# Tuning an antibody Fv against a Nocardia DUF7373 lipoprotein

The target is a DUF7373 family lipoprotein from Nocardia, possibly just one domain of it: MHGRSDLTSRLFTDTKVDAFALDDSGVYRTADAAAAARLIAGFVDQATDSFAVIDPPPGLPDAKCLKKLDDPVVIDLSADYQCYIAYDRYVGNVGASQVQDLYQQAAAQYKLLAAGH

The starting binder is an antibody Fv: VH: EVQLQESGPSLVKPSQTLSLTCSVTGDSIDFVLYSWIRKFPGNKLEYMGYISASERTFYHPSLKSRISITRDTSKNQYYLQLNSVTTEDTATYYCASEERNVWGAGTTVTVSS VL: DIVLTQSPATLSVTPGDSVSLSCRASQSVDYLLHWYQQKSHESPRLLIKYATTLQSGIPSRFSGSGSGTDFTLSINSVETEDFGMYFCQQTNSRPQTFGGGTKLEIK

Folding the sequences together gives this model.
């Protein structure tokens, strides 16, 4: 059975990745809401060795948020806390060094996605 | 409803390989990370390792030289292989998904002559 | 490995009592600390995730608190179905580790 590259290829094919490219605001565009959810699942899976899943912000139960593992073997230069936020077929990513700031940025990102679409 | 069920031998001799299967029903394993956890006599729990949806693995350092976790998505199954077992590997073995908050019923394996 | 020390090892109570179970980590695990219940001949059941988040289907008499190194599981007005083993687990650092457990038994 095929490994990670096969799963990633299937996710991107299913999401119609042409809309996947980042816009000037750093927003991913997918074919539909289901494709957006699969893209987020792919990002979370890619992060498994470097991050643990944490609770989403209370007002955004469908967001996927991550905290960098305290694991000296795996190095990741991205922010210590990250969220992926979906609005319809759009996906945003925010990062912060503290969870309180992360949740504020996630809420702000969601509002921008909803306002622009 | 997602259900996990472990299966395999209940008795394994020292130096042999322990092979267990986790069968998953009610969910596709394509996009889910699964773990193996064991409980020793005396109620000590040990996280053995995981395999991610993209088949990246993590193994407990004390087991890394003799453990293998694999999957077969066409059968919707996960597998544990533990080589060169000793009596200290006697335990109840669980498969689990933290994302789905579900554990299998567990299977007790005794390693004995 | 992060060591989780649970105390007491055994806690004998009368139904209706309120109790607290302790879990202390050898180094900070932030809030990535989870509580499980395991009754005889059953698999573990997740009660609390991320120190304080009560899981769906778990009675509201259960609650969790703490962060960093000191964590508490509280049960208000213990019921007869609550006795069994309780384990904490941390997921902040690999390998994930479990505490040694607290046995809650009816006096």
């Amino acid at each position: 059975m095929h490994g990670r590259s096969d799963l990633t290829s299937r996710l991107f094919t299913d999401t119609k990745v042409d809309a996947f490219a980042l816009d000037d605001s750093g927003v991913y565009r997918t074919a539909d809401a289901a494709a957006a959810a699969r893209l987020i699942a792919g990002f979370v899976d890619q992060a498994t060795d470097s991050f643990a899943v944490i609770d989403p912000p209370p007002g955004l139960p469908d967001a996927k948020c991550l905290k960098k593992l305290d694991d000296p073997v795996v190095i990741d230069l991205s922010a210590d806390y990250q969220c992926y936020i979906a609005y319809d077929r759009y996906v945003g990513n925010v990062g912060a060094s503290q969870v309180q700031d992360l949740y504020q940025q996630a809420a702000a990102q969601y509002k921008l996605l909803a306002a622009g679409h | 409803e997602v259900q996990l069920q472990e299966s395999g031998p209940s008795l394994v001799k020292p130096s042999q390989t322990l092979s267990l299967t986790c069968s998953v029903t009610g969910d596709s394993i394509d996009f889910v990370l699964y773990s193996w956890i064991r409980k020793f006599p005396g109620n000590k729990l040990e996280y053995m390792g995981y395999i991610s949806a993209s088949e990246r693995t993590f193994y407990h350092p004390s087991l890394k030289s003799r453990i293998s976790i694999t999957r077969d998505t066409s059968k919707n199954q996960y597998y544990l292989q533990l080589n060169s077992v000793t009596t200290e590997d006697t335990a109840t073995y669980y498969c689990a998904s933290e994302e789905r908050n579900v554990w299998g019923a567990g299977t007790t394996v005794t390693v004995s002559s | 490995d992060i060591v989780l020390t649970q105390s007491p090892a055994t806690l004998s109570v009368t139904p209706g009592d309120s109790v607290s179970l302790s879990c202390r980590a050898s180094q900070s695990v932030d809030y990535l600390l989870h509580w499980y219940q395991q009754k005889s001949h059953e698999s573990p059941r997740l009660l609390i995730k991320y120190a304080t988040t009560l899981q769906s289907g778990i009675p509201s008499r259960f609650s969790g608190s703490g962060s960093g190194t000191d964590f508490t599981l509280s049960i208000n007005s213990v019921e007869t179905e609550d006795f069994g083993m309780y384990f904490c687990q941390q997921t902040n650092s690999r390998p994930q580790t479990f505490g040694g457990g607290t046995k809650l038994e009816i006096k």

Binder residues carry H: for the heavy chain or L: for the light chain, and target residues have no prefix. Numbering runs sequentially along each chain rather than following an antibody scheme. All structures and binding changes here are computed predictions, not experimental observations.

The site is rich in aspartate. A helical stretch presents Asp45, Gln46 and Thr48, followed by Asp49, and this patch faces CDR-H2, including H:Tyr50, H:Ser54 and H:Arg56. Val53, Ile54 and Asp55 lie against CDR-L2, while Lys67 and Tyr81 meet CDR-L1. The loop from Leu69 to Pro72 runs beside CDR-L3, whose L:Arg94 also reaches Asp49.

Each round makes substitutions in the template, meaning the best design so far.

## 1. H:Ala53Gly/L:Tyr31Phe/L:Leu32Ser/L:Thr53Ser

In this variant, predicted recognition of the target is far poorer than in the starting design. Beforehand, the H:Ala53 backbone hydrogen-bonds to Asp45, L:Tyr31 rests on Ile54, L:Leu32 lies against Lys67, and L:Thr53 hydrogen-bonds to Asp55. Every substitution trims a side chain, so lost packing is a plausible cause. The variant cannot be placed reliably on the target, however, and no one change can be blamed. The starting design remains the template.

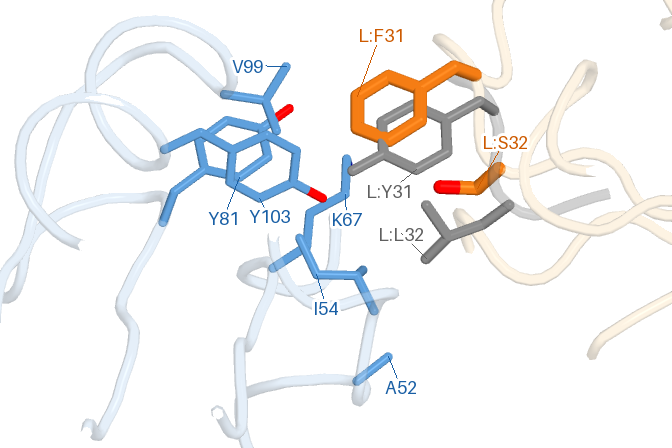
L:Tyr31Phe and L:Leu32Ser near Ile54, Lys67 and Tyr81, with old side chains in gray, new ones in orange and target residues in blue. The close-ups each come from a single predicted structure, whose polar contacts are dashed; the discussion ignores those that don't recur across predictions.

## 2. H:Phe31Arg

For the H:Phe31Arg variant, binding is predicted to deteriorate sharply. H:Phe31, in CDR-H1, has no persistent contact with the target, and the variant has no well-defined binding mode, so contacts do not explain the loss. The ring may support the shape of its loop, and it stays.

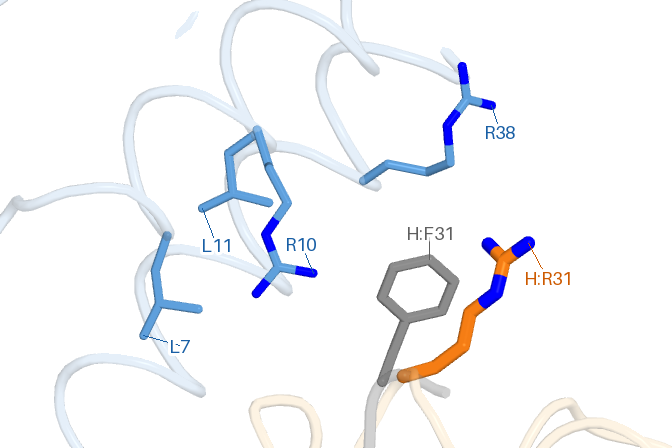
H:Phe31Arg with the target's Leu7, Arg10, Leu11 and Arg38.

## 3. H:Ser52Leu/L:Thr53Val

Owing to H:Ser52Leu/L:Thr53Val, the modelled complex weakens greatly, and its geometry becomes uncertain. H:Ser52 only grazes Asp45 and Thr48, and leucine may be too bulky for that polar spot. Valine matches the shape of L:Thr53 but lacks the hydroxyl to bond with Asp55. Either change could be responsible, and neither is kept.

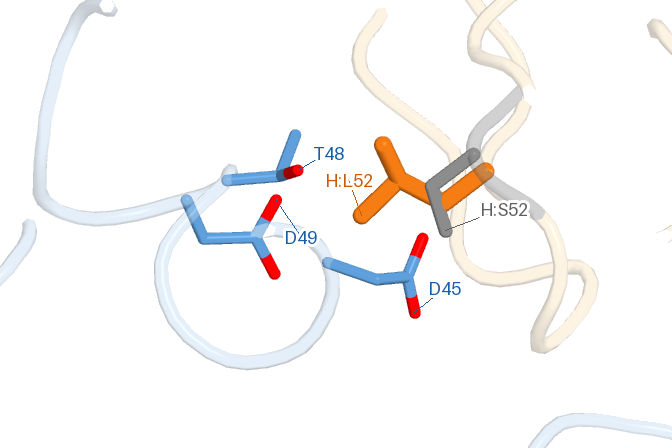
H:Ser52Leu superimposed on the template's pose, beside Asp45, Thr48 and Asp49.

## 4. H:Arg56Tyr/L:Leu32Phe/L:Asn92Arg/L:Arg94Asp

The computed verdict on this set is a large loss. In the template, H:Arg56 forms salt bridges with Asp45 and Asp49, and L:Arg94 also pairs with Asp49. L:Leu32 and L:Asn92 engage Lys67, through packing and hydrogen bonding respectively.

There is no trustworthy structure of the variant complex. Still, removing both arginines and putting a carboxylate near Asp49 would be expected to turn attraction into repulsion, and a new arginine near Lys67 could add to it. The template stands.

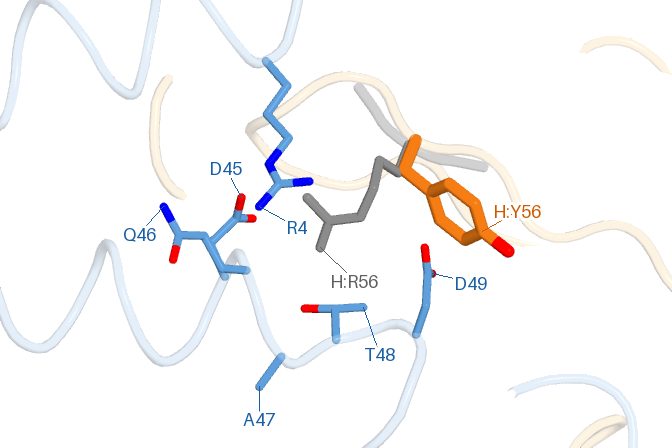
H:Arg56Tyr overlaid on the template's pose, with Arg4, Asp45, Gln46 and Asp49.

## 5. H:Leu33Pro/L:Tyr50Phe

In the H:Leu33Pro/L:Tyr50Phe variant, predicted recognition improves over the template. H:Leu33 packs against Thr48, which the proline only brushes. L:Phe50 gives up the tyrosine's packing and backbone hydrogen bond at Val53 but stays against Ile54 and Asp55. Elsewhere, H:Glu99 in CDR-H3 gains a salt bridge with Lys64.

Since both edited positions lose contacts, the benefit may come from a small change in how the Fv sits. This round cannot apportion the credit, and both substitutions enter the template.

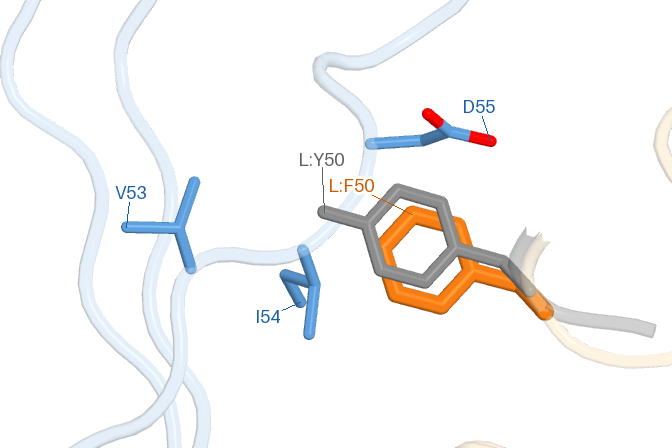
L:Tyr50Phe beside Val53, Ile54 and Asp55.

## 6. L:Leu32Phe/L:Arg94Pro

For this variant, modelled binding deteriorates severely, leaving no dependable placement on the target. In the current template, L:Arg94 bridges Asp49 and Asp71, hydrogen-bonds to the Asp49 backbone and lies along Leu69. Proline has neither the charge nor the reach for this, which probably matters, although phenylalanine in place of L:Leu32 might also crowd Lys67. Both are discarded.

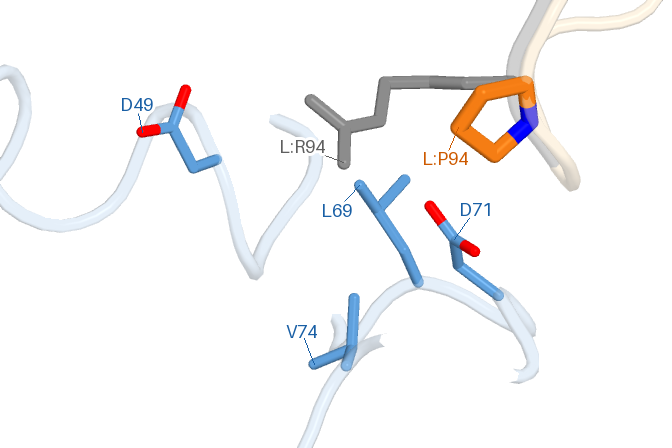
L:Arg94Pro placed on the template's pose, with Asp49, Leu69 and Asp71.

## 7. H:Ala53Arg

With H:Ala53Arg, the complex is predicted to weaken. The arginine keeps the alanine's backbone hydrogen bond and packing with Asp45, and it also reaches Ala41, touching it and bonding to its backbone. Across the interface, however, L:Arg94 loses its salt bridge with Asp49 and picks up a hydrogen bond to the Thr48 backbone. That exchange may cost more than the local contacts repay, and H:Ala53 stays.

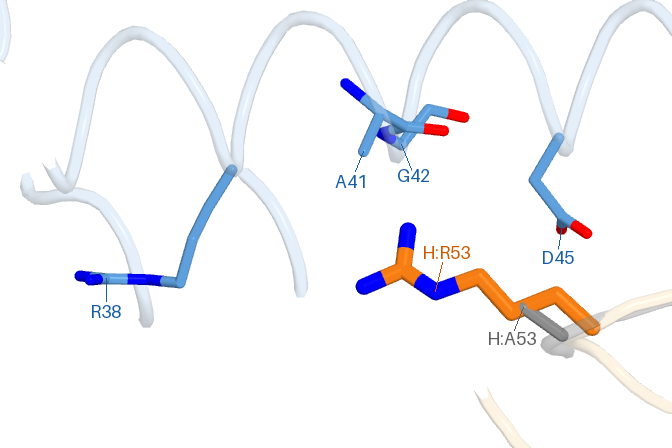
H:Ala53Arg with Arg38, Ala41, Gly42 and Asp45.

## 8. L:Phe50Ile/L:Thr53Val

The prediction for this CDR-L2 pair is a large loss. L:Phe50 lies over Ile54 and Asp55, and L:Thr53 hydrogen-bonds to Asp55. A branched isoleucine may cover that surface less well than a flat ring, and valine offers the carboxylate no polar partner. The variant's position is too uncertain to check either idea, and the template is unchanged.

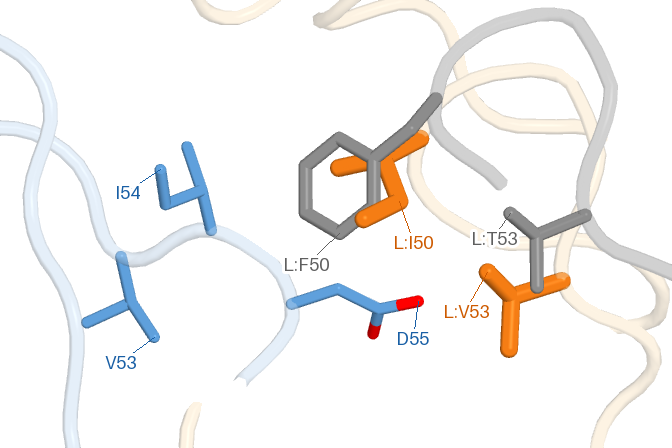
L:Phe50Ile/L:Thr53Val with Val53, Ile54 and Asp55.

## 9. H:Ser52Gln

In the H:Ser52Gln variant, computed recognition is far poorer than in the template, where the serine now hydrogen-bonds to Asp45. Glutamine instead presses against Asp45 and Thr48 and hydrogen-bonds to Thr48. Meanwhile H:Tyr50 loses its packing against Thr48 and its hydrogen bonds to the Thr48 backbone and Asp49.

The longer side chain appears to displace its neighbour from the target. A size limit here would also fit the leucine of round 3. Serine is retained.

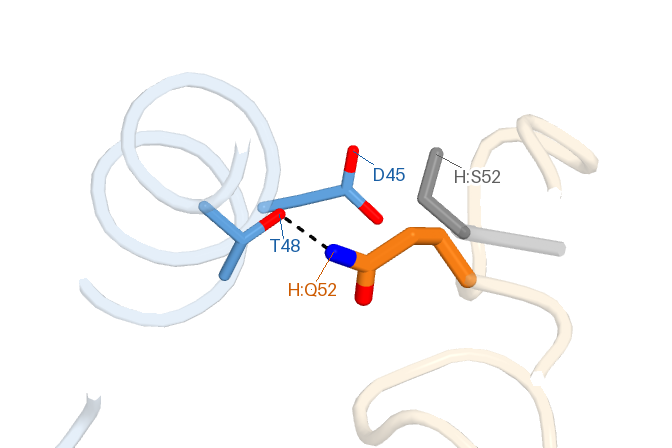
H:Ser52Gln next to Asp45 and Thr48.

## 10. L:Leu32Val/L:Asn92Gly

For L:Leu32Val/L:Asn92Gly, binding is expected to deteriorate greatly. Both original residues touch Lys67, and L:Asn92 also makes a main-chain hydrogen bond with Asp70. Valine shortens the hydrophobic surface available to the lysine, while glycine removes the side-chain amide and may loosen CDR-L3. No reliable complex emerges to separate these effects, and the pair is dropped.

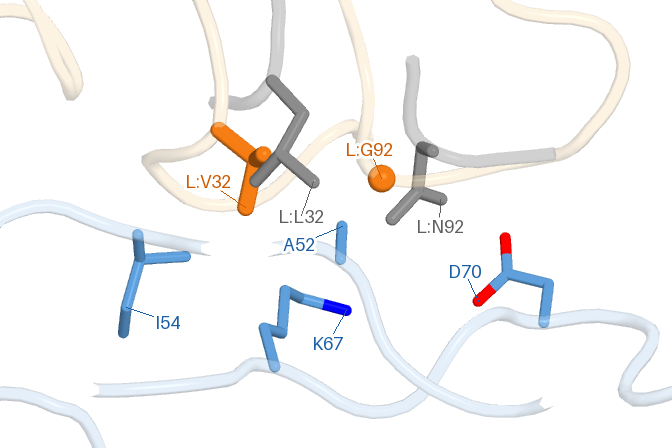
L:Leu32Val/L:Asn92Gly with Ala52, Ile54, Lys67 and Asp70.

## 11. H:Ala53Lys/L:Leu32Gln

Owing to H:Ala53Lys/L:Leu32Gln, the predicted complex weakens drastically and has no settled geometry. Lysine puts a long cation where H:Ala53 fits against Asp45, recalling the arginine of round 7. Glutamine makes the leucine's contact surface for Lys67 polar. Both are plausible liabilities, and neither is carried forward.

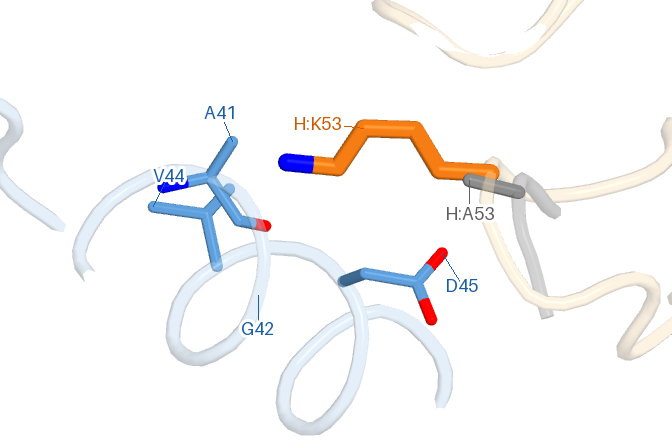
H:Ala53Lys superimposed on the template's pose, near Ala41, Val44 and Asp45.

## 12. L:Ser93Arg

The computed verdict on L:Ser93Arg is a gain. This CDR-L3 serine has no lasting contact in the template, whereas arginine lies against Asp70 and Pro72 and forms a salt bridge with Asp70. The benefit probably comes from reaching an available carboxylate without evident cost to other contacts. L:Arg93 joins the template.

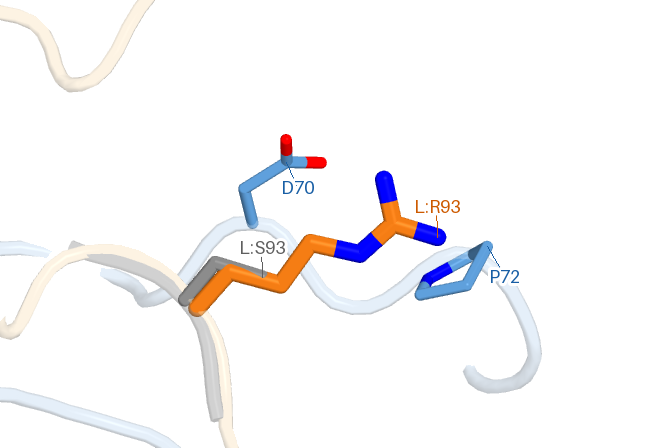
L:Ser93Arg beside Asp70 and Pro72.

## 13. L:Phe50Tyr

In the L:Phe50Tyr variant, predicted recognition is poorer than in the template. Both rings contact Ile54 and Asp55, and tyrosine regains its hydrogen bond to the Val53 backbone, so contacts alone do not explain the result. Perhaps stripping water from the hydroxyl costs more than the bond returns. This reversal isolates a preference for phenylalanine, which stays, and suggests that it contributes to the gain in round 5.

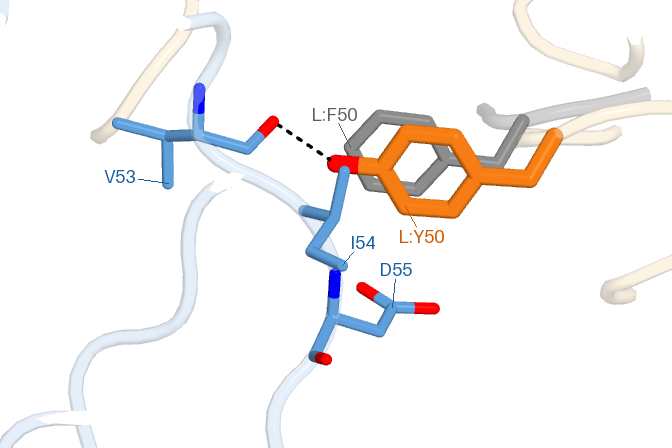
L:Phe50Tyr with Val53, Ile54 and Asp55.

## 14. H:Arg56Ser

For the H:Arg56Ser variant, modelled binding deteriorates steeply. Arginine forms salt bridges with Asp45 and Asp49 and hydrogen-bonds to the Asp45 backbone, while serine manages only a hydrogen bond to Asp49. A short neutral donor apparently cannot replace a cation that spans these carboxylates. The template keeps H:Arg56.

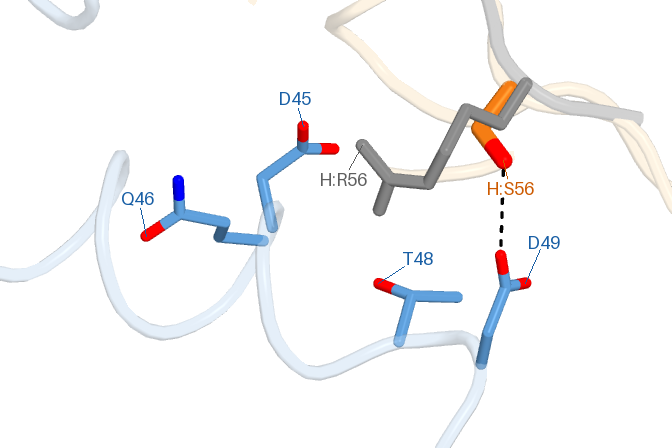
H:Arg56Ser with Asp45, Gln46, Thr48 and Asp49.

## 15. H:Asp30Ile/H:Arg56Thr

With H:Asp30Ile/H:Arg56Thr, the complex is predicted to weaken greatly, and the Fv finds no convincing orientation. H:Asp30 rests against Lys16, so isoleucine removes a negative charge beside a positive one. Threonine, like serine, cannot make the salt bridges of H:Arg56. Round 14 suggests that this alone could account for the loss, leaving the isoleucine's effect unknown. Neither is adopted.

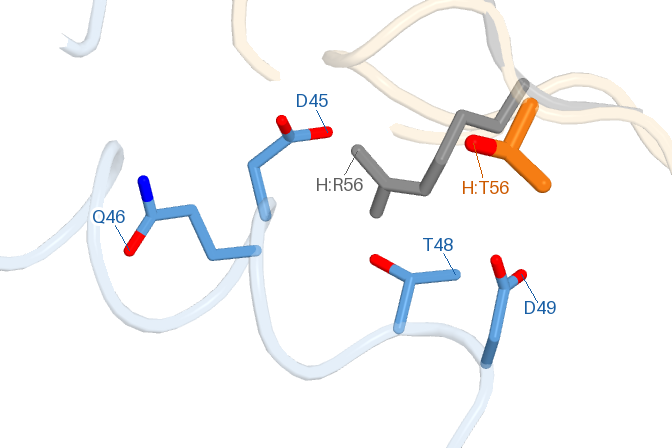
H:Arg56Thr overlaid on the template's pose, with Asp45, Gln46, Thr48 and Asp49.

## 16. H:Glu55Gly/H:Glu98Ser/L:Tyr31Phe/L:Arg93Ser

The prediction for this combination is a gain. Neither heavy-chain position has a stable target contact before or after. L:Tyr31 lies against Lys67 in the template, whereas L:Phe31 sits on Ile54 and Tyr81. Restoring L:Ser93 trades the arginine's packing and salt bridge for a hydrogen bond to the Asp70 backbone. Next door, L:Arg94 adds packing and a main-chain hydrogen bond with Asp71, while L:Thr53 loses its bond to Asp55.

Removing the glutamates may ease long-range repulsion from this acidic site, and phenylalanine may suit its hydrophobic neighbours. No substitution is isolated, so the result does not show that L:Ser93 is preferable to L:Arg93. All four pass into the template.

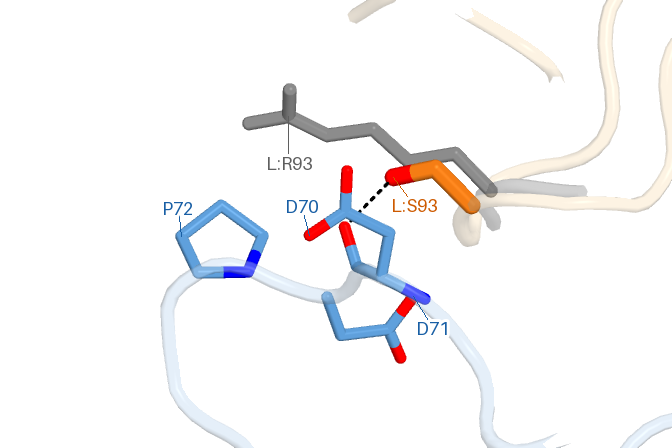
L:Arg93Ser beside Asp70, Asp71 and Pro72.

## 17. H:Tyr50Phe

In the H:Tyr50Phe variant, computed recognition is poorer than in the template. Tyrosine packs against Thr48 and hydrogen-bonds to its backbone and to Asp49, while phenylalanine merely skims Thr48. H:Ser52 and H:Ala53 also lose their packing, and L:Arg94 shifts a hydrogen bond from the backbone of Asp49 to that of Thr48. This hydroxyl seems to hold CDR-H2 in register on the helix, so H:Tyr50 stays.

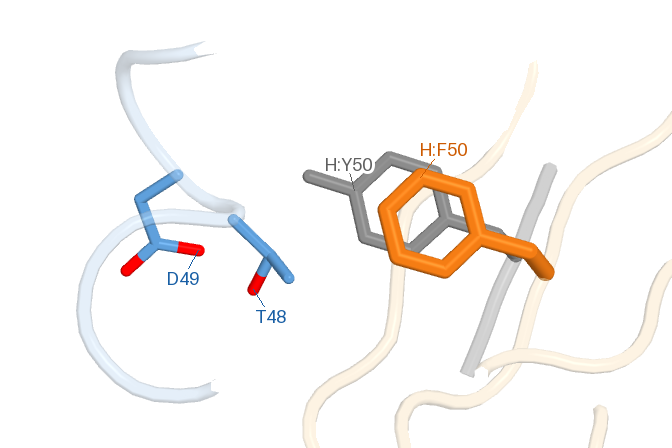
H:Tyr50Phe next to Thr48 and Asp49.

## The final design

The best design overall comes from round 16: VH: EVQLQESGPSLVKPSQTLSLTCSVTGDSIDFVPYSWIRKFPGNKLEYMGYISASGRTFYHPSLKSRISITRDTSKNQYYLQLNSVTTEDTATYYCASSERNVWGAGTTVTVSS VL: DIVLTQSPATLSVTPGDSVSLSCRASQSVDFLLHWYQQKSHESPRLLIKFATTLQSGIPSRFSGSGSGTDFTLSINSVETEDFGMYFCQQTNSRPQTFGGGTKLEIK

It differs from the start by H:Leu33Pro/H:Glu55Gly/H:Glu98Ser/L:Tyr31Phe/L:Tyr50Phe. Its predicted binding is far better, and its interface is modelled with confidence.

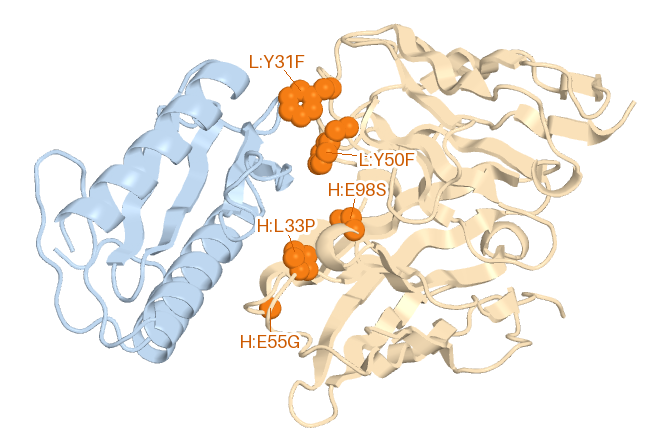
The whole final complex, with the target in pale blue, the binder in pale orange and side chains that differ from the start as orange spheres.

## What this target wants from a binder

Around Asp45, Thr48 and Asp49, the predictions favor well-placed cations and hydrogen-bond donors. Single substitutions support arginine at H:56, tyrosine at H:50, and small residues at H:52 and H:53, which bond to Asp45 alongside H:Ser54. L:Arg94 links Asp49 to Asp71 and looks similarly valuable, though it is only replaced in combination.

Over Ile54, the favored design uses phenylalanines at L:50 and L:31, with direct evidence only for L:50. Hydroxyls need judging site by site, since the predictions prefer one at H:50 and none at L:50. Lys67 is held by the charge of L:Asp30, the aliphatic surface of L:Leu32 and the amide of L:Asn92. Every variant that replaces L:Leu32 fares much worse, always with other changes present. Arginine at L:93 can help by pairing with Asp70, but the best design does without it.

The predictions argue against removing the bridging arginines, enlarging H:Ser52 or H:Ala53, or swapping H:Phe31 for arginine. Shedding acidic residues that have no partner may help, but added positive charge is favored only where it reaches a carboxylate and leaves the existing contacts in place.